# A helical minibinder against sigma-24

The starting design is a 63-residue helical minibinder that lays its third helix along RNA polymerase subunit sigma-24 from Bacillota. All structures and binding outcomes here are computed predictions, not assay measurements.

Target sequence: MDISLSLIKECKAHNAQAFDQLLHRYESQLYRLCYGYTRDREETLDILQEVYIKIFRSIHTFNEDMPFYPWVKRIAINTCINYYRSRNKYQEVSLDAKIDEQQEFINKIIDTTNIEETACANDTQEIISRSIKSLPEAYRIPIVLRYTEDMSYEQIAKALNQPLGTVKSNISRGRSLLRKFLDEHKLLEV

Starting binder: MPETVFDSPENRAFIARWRRRVEARGDPELMRKFERLVELGRQYPNSDDVKLLLKIAEPMLLD

Modelled complex:
Amino acid sequence: MDISLSLIKECKAHNAQAFDQLLHRYESQLYRLCYGYTRDREETLDILQEVYIKIFRSIHTFNEDMPFYPWVKRIAINTCINYYRSRNKYQEVSLDAKIDEQQEFINKIIDTTNIEETACANDTQEIISRSIKSLPEAYRIPIVLRYTEDMSYEQIAKALNQPLGTVKSNISRGRSLLRKFLDEHKLLEV
Amino acid sequence: MPETVFDSPENRAFIARWRRRVEARGDPELMRKFERLVELGRQYPNSDDVKLLLKIAEPMLLD
Repeated sequence: MDISLSLIKECKAHNAQAFDQLLHRYESQLYRLCYGYTRDREETLDILQEVYIKIFRSIHTFNEDMPFYPWVKRIAINTCINYYRSRNKYQEVSLDAKIDEQQEFINKIIDTTNIEETACANDTQEIISRSIKSLPEAYRIPIVLRYTEDMSYEQIAKALNQPLGTVKSNISRGRSLLRKFLDEHKLLEV
Repeated sequence: MPETVFDSPENRAFIARWRRRVEARGDPELMRKFERLVELGRQYPNSDDVKLLLKIAEPMLLD
């Protein structure tokens, strides 16, 4: 997945056509990465615009001896984290609010299960994608960071500016909701 | 091209390690659930969401 060193050097020299070529190379990968966090097309496109600006402004700092995609990926992940934090900077999640979110997700599971039973032909991959999309964002973001990016709970807590206990509980609650979804849809029954 | 569950040595090592832990539990129901998840990874090798589910599922099933 590495791009050529000559293309990187042209980007560092502010060659606009080289930047277009670089962005085109990675746009699908970056879209999919960012969509994993937002589950929303418009938010993903907003984040990608910011990512592209950051790449342009920062590429002079890229160490050419290192692989390029991990560097770009870190910019994209940090941009997704910042986007999430800016929407939630005043939000403190009370115990009652967490209970309400869990109940709403459980109600969606019940409703989705009834629909799936009557539809019968739904693709298992689509069912799984809907379960992850239906997770409350407060649970989904730390889960994606933990299991896709292999960040420790401590790293996630620092990145999200949340107490470590909050990160641990949100990941645990997200896993519990996913288990309920899988059980209700009988996806693990042979 | 997205990486499938079985494309990297890391992911193969993860699955092998998980299989050994499930075998050690001696629970046939847990083994069936594990095998179903591995089969989903084979059926949907390019799905980021199936890949994510597989990585979550180890702690989810083993408590």

At the start of helix 3, binder Asp48 and Asp49 form salt bridges with target Arg32 and Arg39, respectively. Further along, binder Leu52, Leu53, Ile56 and Met60 cover a largely hydrophobic target surface that includes Ile128, Ile132, Tyr147, Leu178 and Leu182. Helix 2 rests against target Thr124 and Leu188, and the loop between these helices lies beside target Gln125. Each new design is made from, and compared with, the best so far, called the parent sequence.

## The helix 2 flank

Pro2Val with Leu37Met is predicted to be harmless but no improvement, so the parent sequence stays. Near the binder's N-terminus, valine gives up proline's contact with target Arg32, while methionine in helix 2 lies against target Leu188 as leucine does. The proline contact seems dispensable.

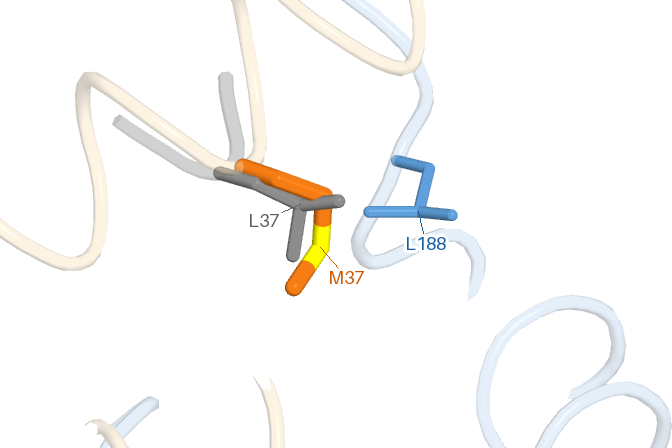
Leu37Met beside target Leu188, with the old side chain gray, the new one orange and the target blue. Each close-up shows one of several predicted models, with close polar atoms joined by dashes; the text follows the consensus of the predictions, so the two can differ.

Leu40Gln with Asp63Asn ranks far lower. The model cannot place this binder reliably, so there are no new contacts to read. In the parent sequence, Leu40 of helix 2 touches target Thr124 while terminal Asp63 has no lasting partner, which makes the polar glutamine the likelier cause.

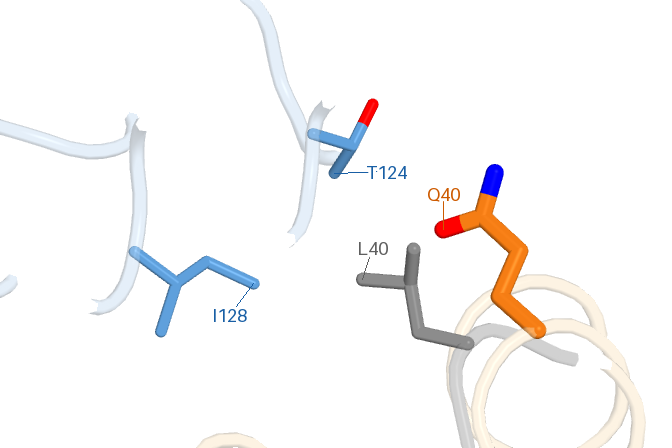
Leu40Gln, overlaid on the earlier design's pose, with target Thr124 and Ile128.

## The start of helix 3

The design carrying Met1Tyr and Asp49Leu is expected to be a much weaker binder. Binder position 1 hardly engages the target in either form. Asp49, however, pairs with target Arg39, hydrogen-bonds to Ser129 and lies against Ser129 and Ile132, whereas leucine keeps only the packing against Ser129. Losing those polar interactions plausibly explains the drop.

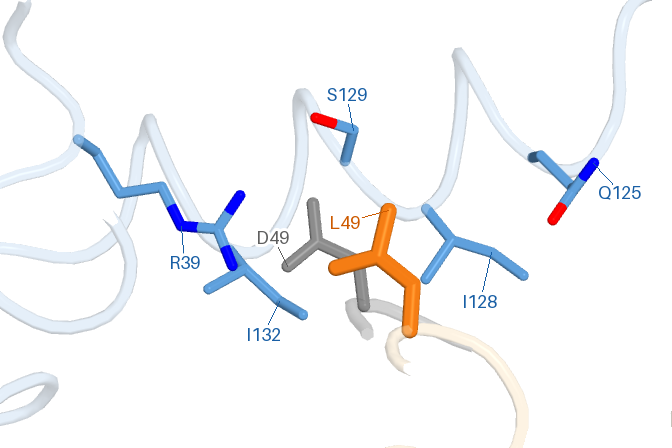
Asp49Leu among target Arg39, Ser129 and Ile132.

Together, Lys33Arg, Ser47Asn, Asp49Glu and Leu52Trp are strongly disfavored by the calculation. Yet Arg33 in helix 2 gains a salt bridge to target Asp183, loop residue Asn47 still meets target Gln125, and Trp52 reaches beyond target Ile132 to Ile143 and Leu178. Glu49 keeps the bridge to target Arg39 but loses the Ser129 hydrogen bond and the Ile132 contact. Glutamate may be too long, or tryptophan too bulky, for this site.

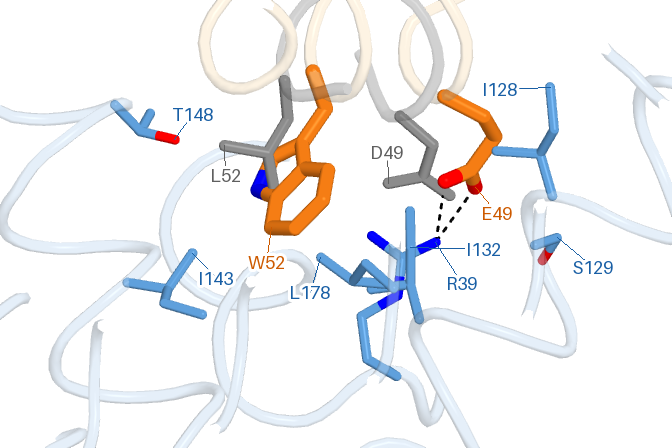
Asp49Glu and Leu52Trp with target Arg39, Ser129, Ile132, Ile143 and Leu178.

With Tyr44Arg and Leu52Ile, the design is far less likely to bind, by the model, and no dependable docking emerges. In the parent sequence, loop residue Tyr44 covers target Asp123, Thr124 and Gln125, and Leu52 meets target Ile132. Removing the flat ring could spoil the fit, as could putting a beta-branched side chain at that point in the helix.

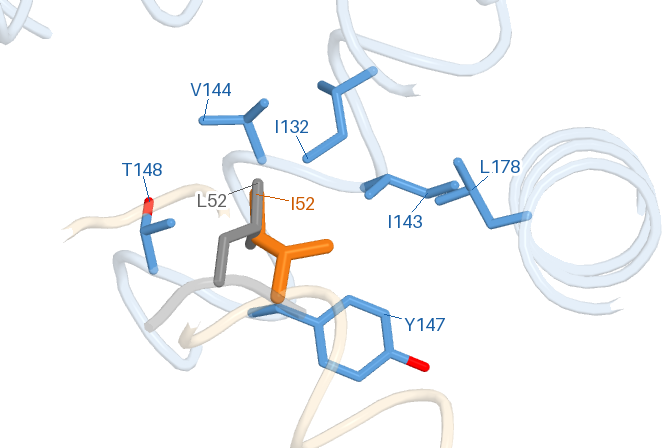
Leu52Ile near target Ile132, Ile143 and Tyr147.

## The rim of the interface

Leu40Ile with Lys55Arg ranks higher and becomes the parent sequence. Both positions keep their target partners, Thr124 for Ile40 and Tyr147 for Arg55 in helix 3, and binder Leu52 now also reaches Tyr147. Isoleucine preserves the hydrophobic character that glutamine lacks, and arginine's flat guanidinium group may suit the aromatic ring, though their contributions cannot be separated.

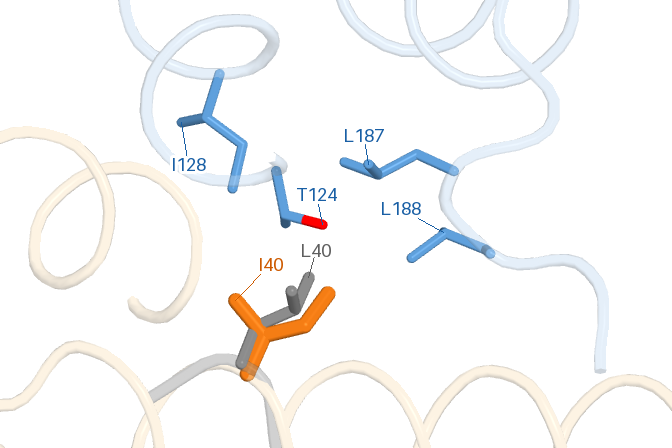
Leu40Ile with target Thr124, Ile128, Leu187 and Leu188.

The combination of Asn46Asp, Lys51Ala, Pro59Ala and Leu61Phe is predicted to be helpful, and all four replacements are carried forward. Where loop residue Asn46 only grazes target Arg32, aspartate makes a salt bridge and a backbone hydrogen bond. At the end of helix 3, Phe61 extends its contact from target Leu188 to Arg179 as well. Ala59 retains target Tyr147 and Arg175, and may allow a more regular helix than proline. Position 51 stays clear of the target, while neighboring Val50 picks up target Gln125.

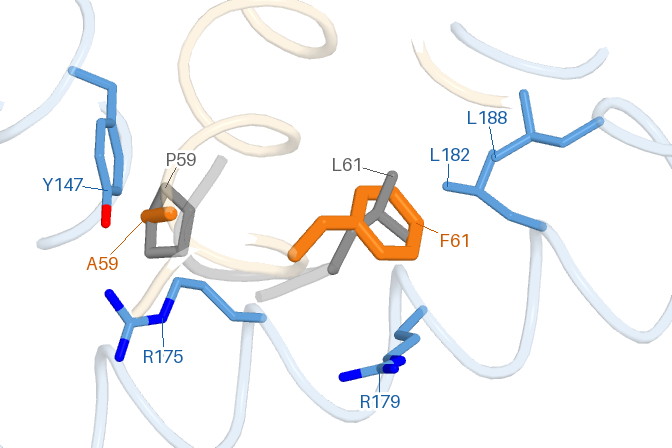
Pro59Ala and Leu61Phe with target Tyr147, Arg175, Arg179 and Leu188.

Arg36His with Arg55Met is expected to give a weaker binder. His36 in helix 2 keeps the hydrogen bond to the backbone of target Leu187 and the packing against Leu188. Met55 still touches target Tyr147, but binder Leu52 no longer does. Looser packing around that ring, or the loss of positive charge, may be responsible.

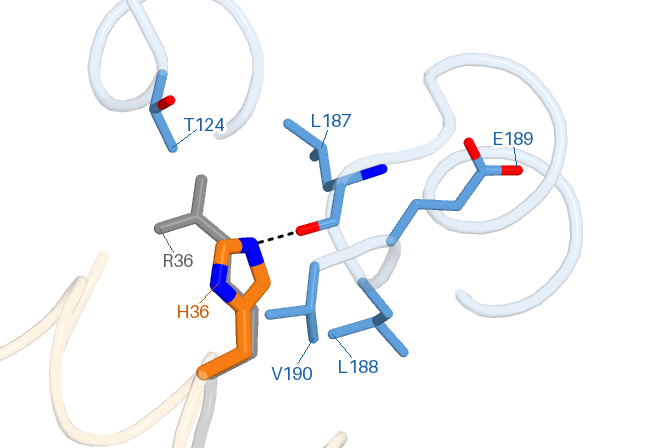
Arg36His beside target Leu187, Leu188, Glu189 and Val190.

## Helix 3 and its preceding loop

Leu37Phe, Asp49Glu, Leu52Glu and Leu53Phe together rank far lower, and the binder's placement becomes uncertain. Glu52 puts a charge where leucine lies against target Ile132 and Tyr147, which is probably costly. The longer acid at binder position 49 may add to this, as may the larger rings at positions facing target Leu188, Ile128 and Leu182.

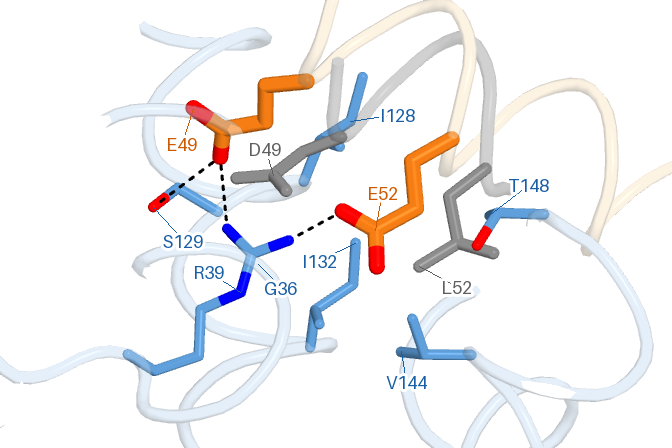
Asp49Glu and Leu52Glu with target Arg39, Ser129, Ile132 and Thr148.

The binder replacements Arg32Ile, Asp49Ala, Ala59Pro and Phe61Leu are jointly predicted to be harmful. Ala49 touches target Ile128 and Ser129 but cannot make aspartate's polar bonds. Leu61 lets go of target Arg179 and only brushes Leu188, and binder Asp46 loses its bonds to target Arg32. Binder Ile32, in helix 2, keeps target Val190, and Pro59 keeps alanine's partners. The cost may therefore come from both ends of helix 3.

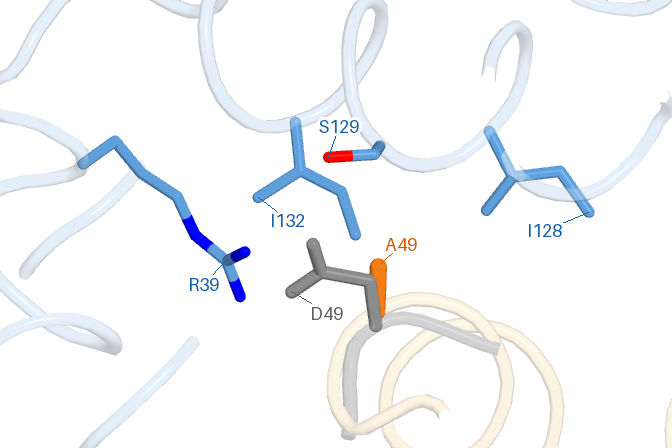
Asp49Ala with target Arg39, Ile128, Ser129 and Ile132.

A design with Tyr44Val, Asp46Glu, Asp48Glu and Ala59Leu is much less likely to bind, by the model. Val44 still meets target Thr124 and Gln125 but lacks the hydrogen bond that tyrosine makes to target Asp123 in the parent sequence. Glu48 keeps its salt bridge to target Arg32, whereas Glu46 loses its hold on that residue, suggesting that length matters in this loop as well as charge. Leu59 also gives up target Arg175.

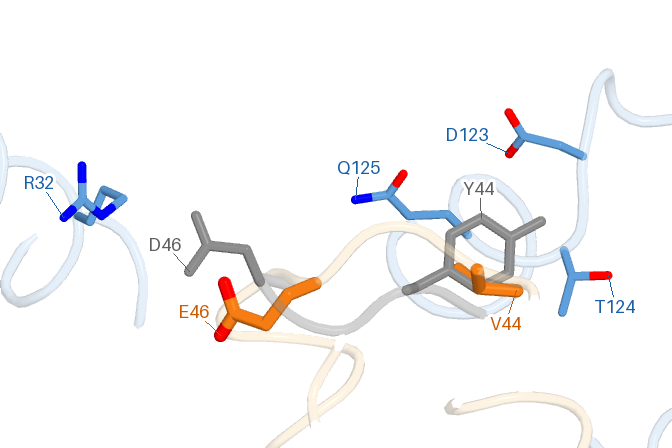
Tyr44Val and Asp46Glu with target Arg32, Asp123, Thr124 and Gln125.

## The hydrophobic face of helix 3

Val5Ile with Ile56Val is favored by the calculation and becomes the parent sequence. Binder position 5 only skims target Arg32, before and after. Val56 keeps target Tyr147 and Arg175 but no longer reaches Ile143 or Leu178. The contacts do not explain the gain.

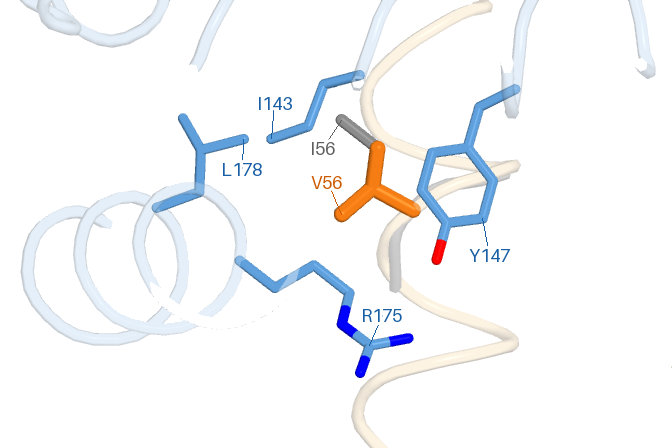
Ile56Val with target Ile143, Tyr147, Arg175 and Leu178.

Pairing Arg36Asp with Leu53Phe gives a design that ranks lower. The short aspartate loses arginine's hydrogen bond to the backbone of target Leu187 and its packing against Leu188. Phe53 retains target Ile128 and Leu182, but binder Met60 trades target Leu182 for Arg175, perhaps nudged by the ring. Binder Asp46 also loses its salt bridge to target Arg32. Either replacement could be responsible.

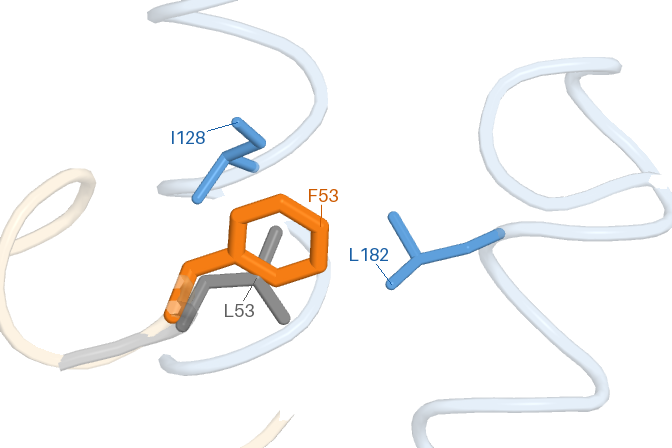
Leu53Phe with target Ile128 and Leu182.

Asp49Tyr with Leu52Thr is predicted to be very harmful. Tyr49 lies against target Ser129, Ile132 and Lys133, and Thr52 keeps target Ile132 while exchanging its Tyr147 contact for a hydrogen bond to Thr148. These new contacts apparently cannot make up for the lost polar bonds to target Arg39 and Ser129, and those between binder Asp46 and target Arg32.

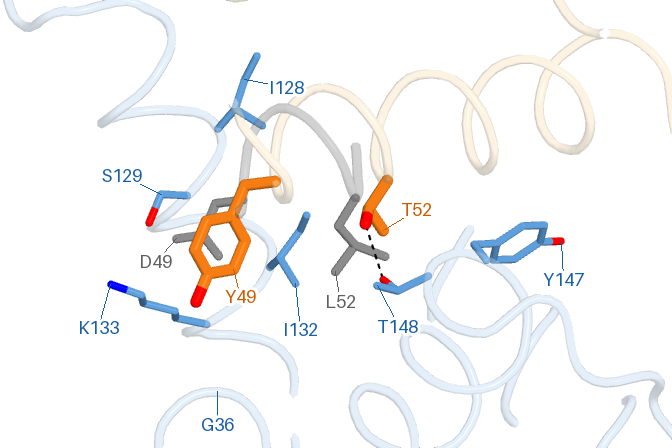
Asp49Tyr and Leu52Thr with target Ser129, Ile132, Lys133, Tyr147 and Thr148.

Ile5Trp, Ser47Thr, Leu53Pro and Val56Ala together are expected to give a far weaker binder, for which no trustworthy complex is found. Proline probably disrupts helix 3 where leucine meets target Ile128 and Leu182, and alanine offers less surface to target Tyr147 and Arg175. The loop replacements, near target Arg32 and Gln125, may contribute too.

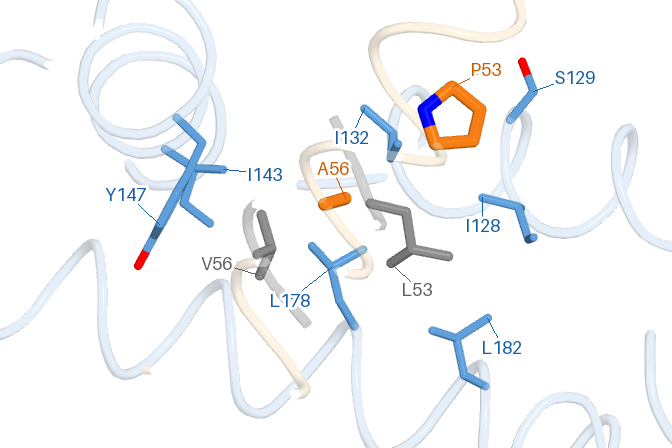
Leu53Pro and Val56Ala with target Ile128, Tyr147, Leu178 and Leu182.

## The interface as a whole

The best design is the one that introduces Val5Ile and Ile56Val, having inherited Leu40Ile, Asn46Asp, Lys51Ala, Lys55Arg, Pro59Ala and Leu61Phe. It ranks far higher than the start, and its interface is predicted with confidence.

Final binder: MPETIFDSPENRAFIARWRRRVEARGDPELMRKFERLVEIGRQYPDSDDVALLLRVAEAMFLD

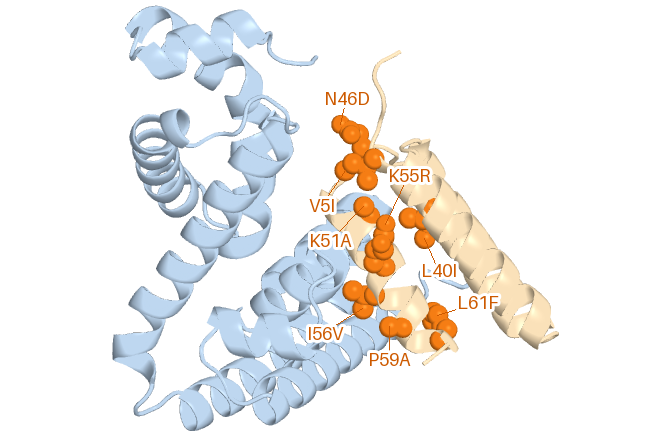
The final complex, with the target pale blue, the binder pale orange and side chains that differ from the start as orange spheres.

Against this target, the predictions favor short acidic side chains around the start of helix 3: Asp46 and Asp48 for target Arg32, and Asp49 for target Arg39 and Ser129. Along the helix they favor moderately sized hydrophobic residues, with Leu52, Leu53, Val56 and Met60 covering target Ile128, Ile132, Tyr147, Leu178 and Leu182, followed by aromatic Phe61 against target Arg179 and Leu188. Small Ala59 and basic Arg55 flank target Tyr147, and in the final complex Arg55 also pairs with target Asp150. From helix 2 and the loop, the preferred contacts are Arg36 to the backbone of target Leu187, hydrophobic Ile40 on target Thr124, and Tyr44 across target Asp123 to Gln125.

The predictions disfavor every design that replaces binder Asp49 or Leu52, even conservatively, and likewise those altering Arg36, Tyr44 or Leu53. They also argue against polar residues at binder positions 40 and 52 and proline in the middle of helix 3. Because the replacements always come in groups, each preference for a single position remains an inference.